Design review of an antibody Fv against ribosomal silencing factor RsfS

The starting design is an antibody Fv that sits across the strands and an adjacent helical stretch of RsfS from a Bacillota bacterium. The structures here are modeled, and every effect on binding is a prediction drawn from them rather than a measurement.

Target: MENSAQRGAKVAARAADWRKAEDVLILKMPEIMADTEYFVICSAPTDVQVRAIVNSITGAMADEGFEILRHEGRGTTNWVLLDYGNVVVHVFLEEDRRYYDLERLWADAERIAWA

Starting design: VH: QVQLQQSGPGLVKPSGTLSLTCAVSGASISGGSVWSWVRQSPGRGLEWIGGIVLNKFPSYSPSLKSRVTMSVDQPKNQFSLHLTSVTAADTAVYYCARHERTNSYWGQGTLVTVSS VL: DIQLTQSPSSLSVSVGDRVTITCRASQAFINLYAWYQQKPGKAPKLLLYAASNRQSGVPSRFSGSGSGTDFTLTISSLQPEDFATYYCQHKKMRSFFGGGTKVEIK

Predicted starting complex, target first:
Amino acid sequence: MENSAQRGAKVAARAADWRKAEDVLILKMPEIMADTEYFVICSAPTDVQVRAIVNSITGAMADEGFEILRHEGRGTTNWVLLDYGNVVVHVFLEEDRRYYDLERLWADAERIAWA
Amino acid sequence: QVQLQQSGPGLVKPSGTLSLTCAVSGASISGGSVWSWVRQSPGRGLEWIGGIVLNKFPSYSPSLKSRVTMSVDQPKNQFSLHLTSVTAADTAVYYCARHERTNSYWGQGTLVTVSS
Amino acid sequence: DIQLTQSPSSLSVSVGDRVTITCRASQAFINLYAWYQQKPGKAPKLLLYAASNRQSGVPSRFSGSGSGTDFTLTISSLQPEDFATYYCQHKKMRSFFGGGTKVEIK
Repeated sequence: MENSAQRGAKVAARAADWRKAEDVLILKMPEIMADTEYFVICSAPTDVQVRAIVNSITGAMADEGFEILRHEGRGTTNWVLLDYGNVVVHVFLEEDRRYYDLERLWADAERIAWA
Repeated sequence: QVQLQQSGPGLVKPSGTLSLTCAVSGASISGGSVWSWVRQSPGRGLEWIGGIVLNKFPSYSPSLKSRVTMSVDQPKNQFSLHLTSVTAADTAVYYCARHERTNSYWGQGTLVTVSS
Repeated sequence: DIQLTQSPSSLSVSVGDRVTITCRASQAFINLYAWYQQKPGKAPKLLLYAASNRQSGVPSRFSGSGSGTDFTLTISSLQPEDFATYYCQHKKMRSFFGGGTKVEIK
């Protein structure tokens, strides 16, 4: 069953993929995460590509009626966080994705197909 | 420029709780980084205590896990360390730090002495 | 968790000497190693990240190399300001330090 949060996560993932983001993942977050149901995680090898991906995601999410609540890392490319409440999008520079290894915290989380 | 300013008492009684706060300026604590506490006993090396990411996902040193908590106060742009049941072995200089892949930012250090 | 064994624990050296400090990890990981310099009463200062990249403002006499489990910090010609303690670190969310190497004047 796809609810509004899962639809939003897929909109973000497809927008990232359209801009050639690498290793696009949707993780279903455990219930202990309170208000956040999905993480969308992706990366790119250059700062120009990271910015393009962020712009594609924010544009596509706005077009689909999802209100952004927080935009952390504005003006940087290392780790950009786009918070839509029940969906949180992480766009990394490739090297910073490996450094933070955010996915390891939820290695057992369900990965949602989005293609 | 990013600055980390520590505060908290420098003297704690045995079996008490060590509490320190790190105030962050020049960057948002809710941004992507690892916010950590590190300590250094006199004449000894650096010991990682724990780190917190995304304001609410702490990871603690296995040796301290049962006695340590870290928290973030996002409105105040601060993060804190609490270490319970302290003994003389917990006497050290405590540092808060922000870690990134290419940078590391450190507080000024606070000597905490555990003494009866 | 990754344990780091740093050697030697101390060095007694002269200005101009070549200094080599080794850090050995308990498990092989990708190059997320950092090296720090610490002088008495000061917080540690980042010298190298990702094993071999110098932080801004770090002199070129500091270099790093290694892969897998064995990582090395080299000071090609020791200067008076380089007498300090050096630490390796594996920089990830759970990050641990080596035991330190004190570099002191002979």

Numbering runs sequentially along each chain. H: and L: mark the binder's heavy and light chains, and unprefixed residues belong to the target.

In CDR-H1, H:S30 hydrogen-bonds to E72 and H:V34 rests on Y100. In CDR-H2, H:L54 nestles among F39, W79, H90 and L102, while H:F57 covers M33 and W106. In CDR-H3, H:R101 forms salt bridges with E95 and D96. The light chain meets R98, Y99, D101 and L105. This design is the first baseline.

Trial 1 combines H:V53N and H:R101S, and the prediction places it far below the baseline. H:V53 only grazes L105, whereas H:R101 lies against Y99 and pairs with two acids. The variant has no reliable pose. Serine offers neither arginine's reach nor its charge, a likely cost, though the CDR-H2 change may contribute.

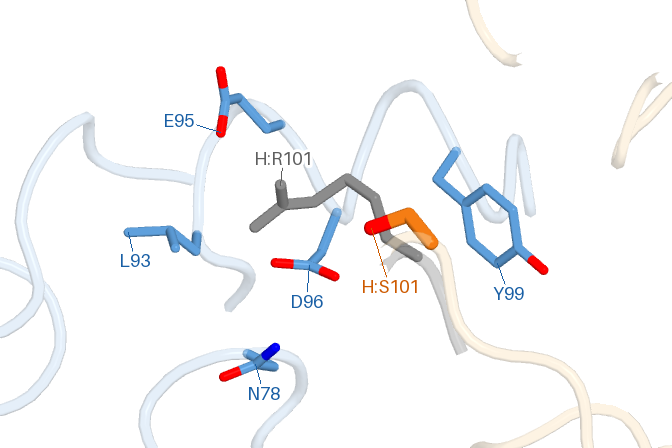
H:R101S near E95, D96 and Y99, with the variant laid onto the earlier pose; in the close-ups, old side chains are gray, new ones orange and target residues blue. Only one of the repeated predictions is pictured each time, with dashes for its possible hydrogen bonds; some don't hold up in repeat predictions, and the text doesn't count them.

Trial 2 makes H:S30Y, and the binder is predicted to bind better. Where serine offers one hydrogen bond to E72, tyrosine lies across R70, E72, L81 and D83 and hydrogen-bonds to D83. H:S28 takes over the bond to E72. A ring with a polar tip appears to suit this mix of charged and nonpolar strand residues. The variant becomes the baseline.

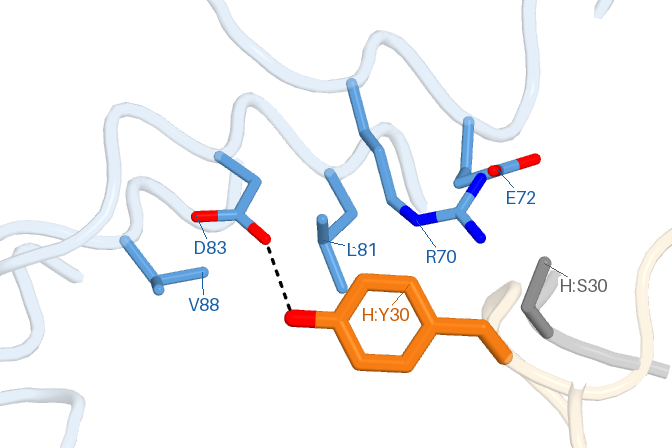
H:S30Y with R70, E72, L81, D83 and V88.

In trial 3, after H:S33A and L:K91Q, predicted affinity holds about level. Serine and alanine both merely brush W79 and Y100. In CDR-L3, glutamine lies against Y99 as lysine does, suggesting that this contact needs no charge. L:K92 loses its packing on D101 and L:M93 its packing on Y100. Neither substitution is kept.

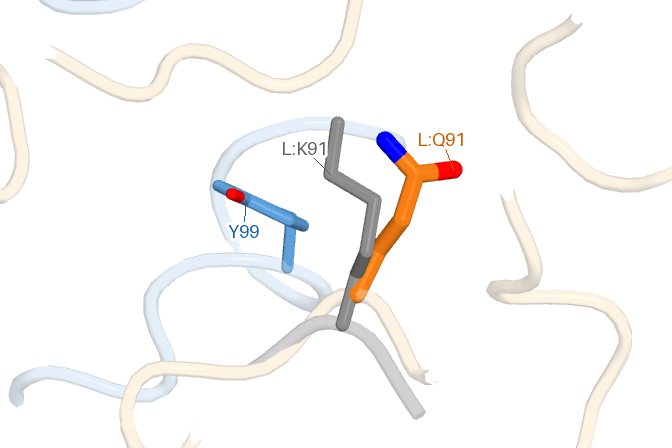
L:K91Q beside Y99.

With L:M93R in place, trial 4 is expected to underperform the baseline. Methionine touches both Y100 and L105, while arginine keeps only L105, although the H:G32 backbone gains a hydrogen bond to Y100. In this setting, the new charge may lack a partner to make up for the lost packing. The baseline stands.

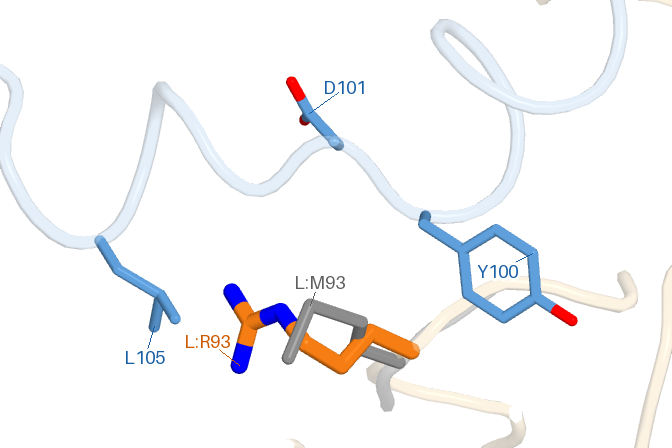
L:M93R with Y100, D101 and L105.

Trial 5 pairs H:S28A with H:L54F, and modeling puts it far below the baseline. Alanine gives up the bond to E72, and the binder shifts. Phenylalanine sits against E72, W79 and L81, away from most of leucine's partners, with a backbone bond to R70. H:N55 bonds to R70, H:K56 pairs with D83 and H:F57 reaches F39, but H:Y30 loses R70, L81 and its bond to D83. The ring may be too bulky for leucine's pocket.

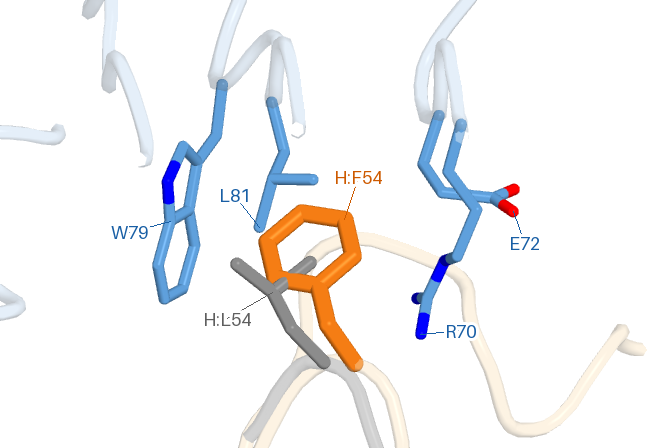
H:L54F with R70, E72, W79 and L81, the old binder laid onto the new pose.

With H:V34D and H:F57W in trial 6, the binder ends up with far worse predicted binding. No dependable pose emerges. Aspartate puts a charge where valine meets the Y100 ring, and tryptophan adds bulk where phenylalanine meets M33 and W106. Either could be responsible.

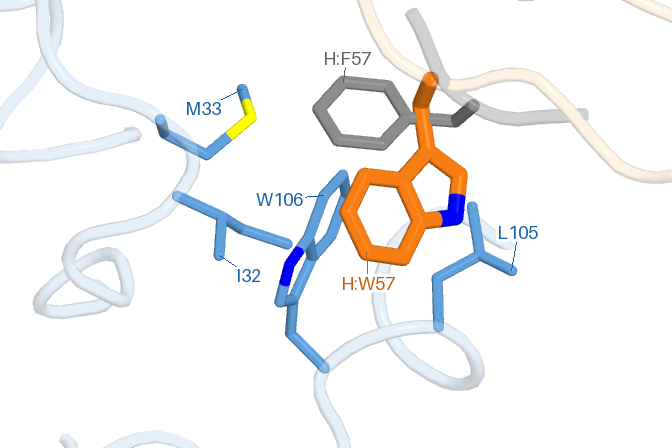
H:F57W with I32, M33, L105 and W106.

As a result of H:L54Y and H:H99F in trial 7, computed affinity drops sharply. Tyrosine keeps F39 and H90 and adds L81, but no longer packs against W79 or L102. H:F99, like the histidine, hardly reaches the target. The H:E100 backbone bond to Y99 disappears, along with light-chain packing on D101 and L105. A poor fit at either site could be unsettling the neighboring loops.

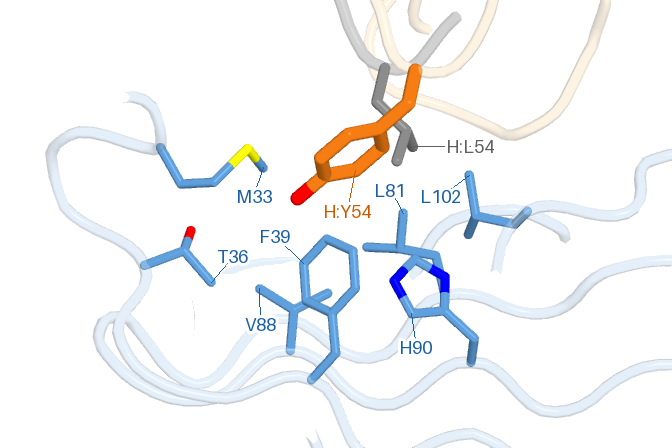
H:L54Y among F39, L81, V88, H90 and L102.

Carrying H:S33L and H:E100F, trial 8 falls far short of the baseline in the prediction. H:S33 sits at the edge of W79 and Y100, and H:E100 bonds to Y99 through its backbone. The variant yields no trustworthy pose, so crowding by the larger side chains is only a guess.

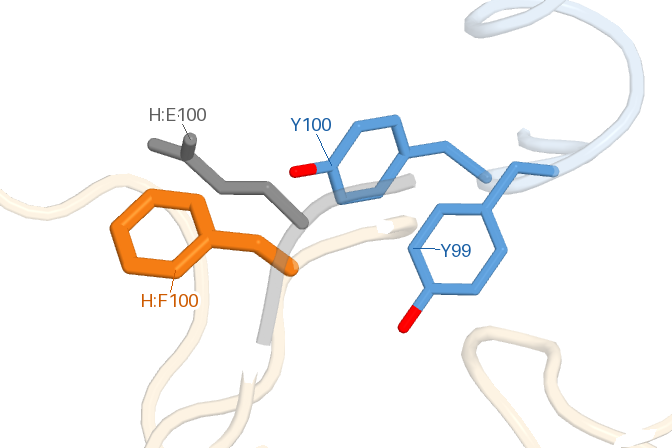
H:E100F beside Y99 and Y100.

Trial 9 introduces H:S33N and H:L54S, and its predicted binding is far below the baseline. Asparagine stays as marginal as the serine it replaces. H:S54 loses all of leucine's packing and makes just a backbone bond to R70. The binder moves, bringing H:V34 onto W79 and H:V53 onto L102 and W106, while the H:S28 and H:Y30 hydrogen bonds break. Serine is probably too small and polar to fill the pocket.

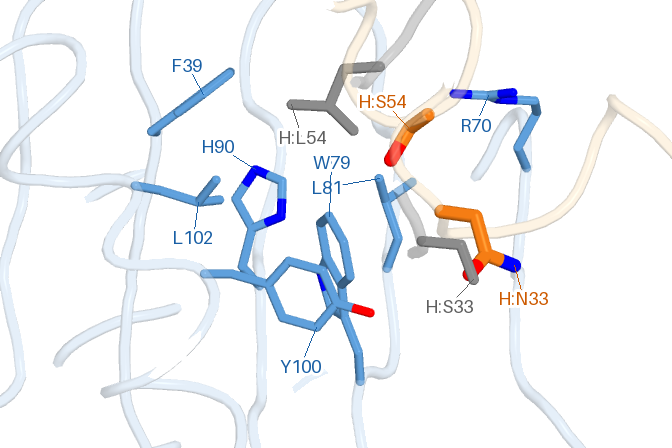
H:L54S and H:S33N with F39, R70, W79, H90, Y100 and L102.

Trial 10, with H:G31T and H:S33R, is expected to bind far worse. Threonine skims E72 as glycine does, and arginine adds only a slight touch on N78 to those on W79 and Y100. L:M93 loses Y100. These small contact changes do not explain so large a drop.

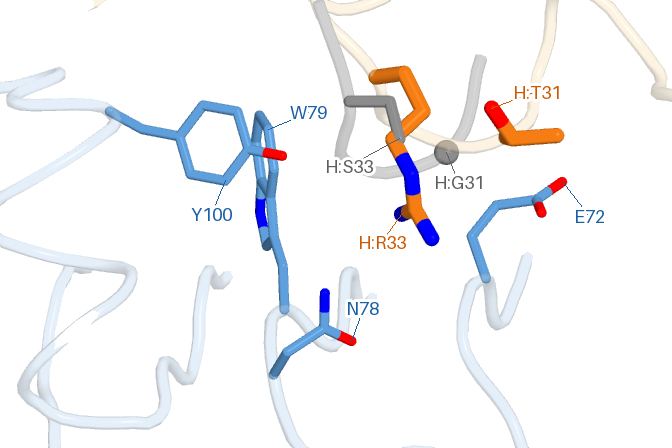
H:S33R and H:G31T with E72, N78, W79 and Y100.

In trial 11, H:L54Q alone lowers predicted affinity steeply. Glutamine makes only glancing contact with F39, L81 and H90, in place of leucine's packing on F39, W79, H90 and L102. H:F57 picks up F39, and L:M93 loses Y100. This single substitution isolates H:L54 as important, most likely because its largely hydrophobic pocket suits a compact nonpolar side chain better than an amide.

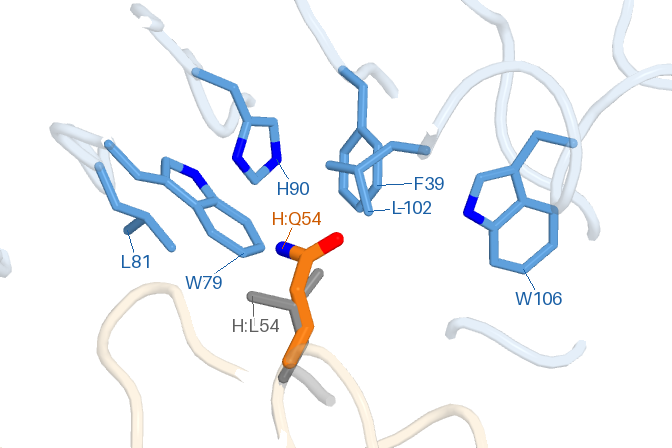
H:L54Q with F39, W79, L81, H90, L102 and W106.

With H:S28I and H:L54M, trial 12 is modeled to underperform the baseline. Isoleucine cannot keep the bond to E72. Methionine settles on L81, V88 and H90, leaving F39, W79 and L102, while H:F57 reaches F39 and L:K91 bonds to Y99. The loss is milder than in the earlier H:L54 variants, perhaps because methionine is nonpolar and flexible.

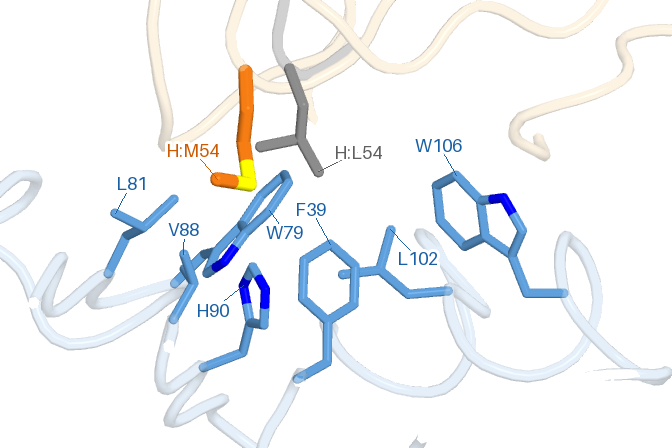
H:L54M with F39, W79, L81, V88, H90 and L102.

Trial 13 joins H:L54I and H:R101Y, and modeling ranks it far beneath the baseline. No convincing pose is found. Isoleucine branches nearer the backbone than leucine and may fit the pocket differently, while tyrosine cannot form salt bridges with E95 and D96. Their separate effects are unknown.

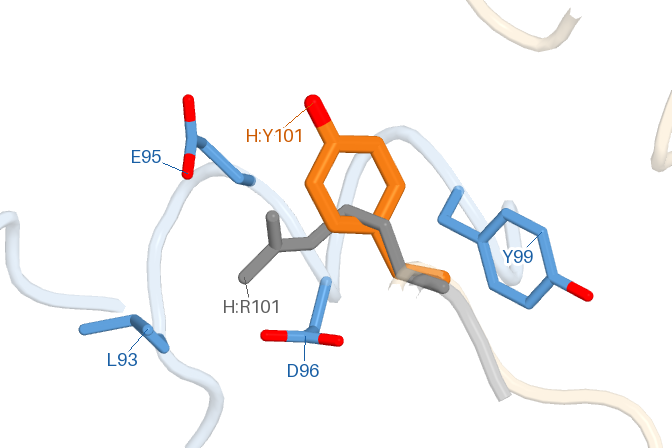
H:R101Y near L93, E95, D96 and Y99, with the variant laid onto the earlier pose.

As for H:G32L and H:F57R in trial 14, the binder is predicted to bind far worse. Leucine packs against E72, W79 and L81 and makes a backbone bond to Y100, where glycine only skirts the surface. Arginine keeps W106 and pairs with D108, leaving M33 to H:K56. However, the H:S28 and H:Y30 hydrogen bonds vanish, and L:M93 loses Y100. The new contacts seem to come at the expense of better ones.

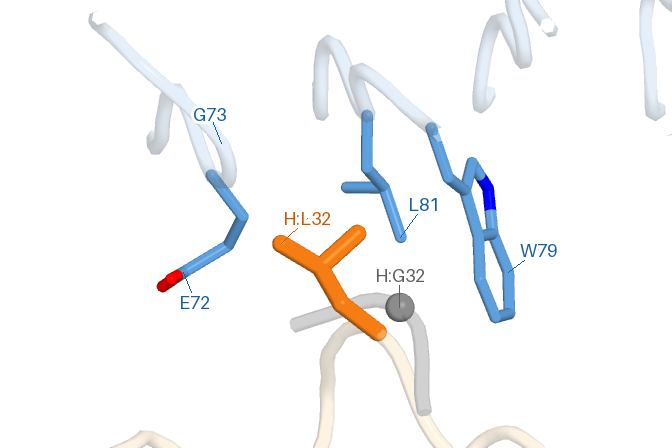
H:G32L with E72, G73, W79 and L81.

In trial 15, H:S33A and L:L32F raise predicted affinity. Alanine again barely meets W79 and Y100. In CDR-L1, phenylalanine extends leucine's contact with Y99 to R98, though L:K92 loses packing on D101. A flat ring suits both tyrosine and arginine neighbors, making it the likelier source of the gain, but neither substitution is tested alone. Both enter the baseline.

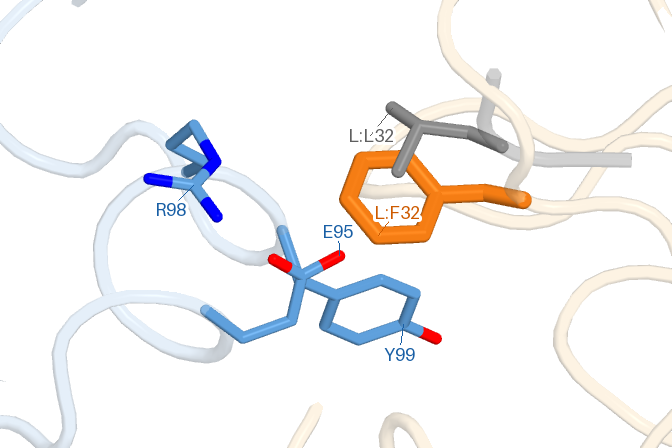
L:L32F with E95, R98 and Y99.

With L:M93R and L:R94E, trial 16 is predicted to outperform the baseline. Methionine now packs only on Y100, whereas arginine packs on Y100 and L105 and hydrogen-bonds to the backbones of Y100 and D101. L:K91 gains a bond to Y99, and H:V53 loses packing on W79. Neither residue at L:94 makes steady target contact. Glutamate may offset the loop's positive charge near R104, but the baseline also differs from that of trial 4, so the reversal cannot be assigned to L:R94E alone. Both substitutions are kept.

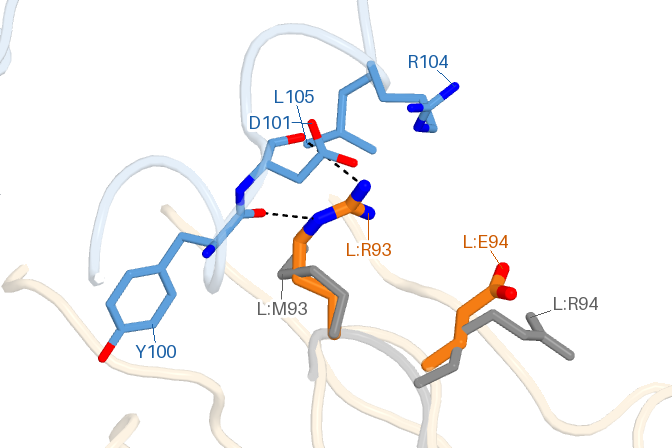
L:M93R and L:R94E with Y100, D101, R104 and L105.

The best design carries H:S30Y, H:S33A, L:L32F, L:M93R and L:R94E. It is predicted to bind far better than the start, with a confidently modeled interface.

Final design: VH: QVQLQQSGPGLVKPSGTLSLTCAVSGASIYGGAVWSWVRQSPGRGLEWIGGIVLNKFPSYSPSLKSRVTMSVDQPKNQFSLHLTSVTAADTAVYYCARHERTNSYWGQGTLVTVSS VL: DIQLTQSPSSLSVSVGDRVTITCRASQAFINFYAWYQQKPGKAPKLLLYAASNRQSGVPSRFSGSGSGTDFTLTISSLQPEDFATYYCQHKKRESFFGGGTKVEIK

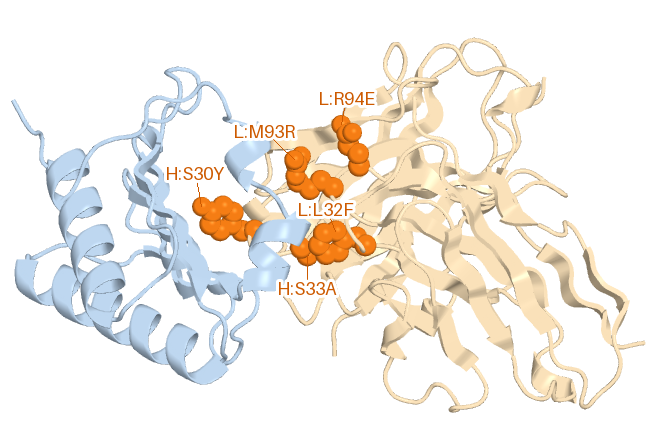
The whole final complex, with the target pale blue, the binder pale orange and side chains that differ from the start as orange spheres.

The predictions favor leucine at H:54, filling the pocket of F39, W79, H90 and L102, and tyrosine at H:30, spanning the strands to D83. These have the most direct support. The best design also keeps serine at H:28 for E72, valine at H:34 on Y100, phenylalanine at H:57 on M33 and W106, and arginine at H:101 for E95 and D96, although these positions change only in paired trials. On the light chain, the models favor an aromatic ring at L:32 against R98 and Y99, and arginine at L:93 when glutamate accompanies it at L:94. They argue against polar or aromatic replacements at H:54, larger side chains at H:31 to H:33, and new contacts that displace H:Y30.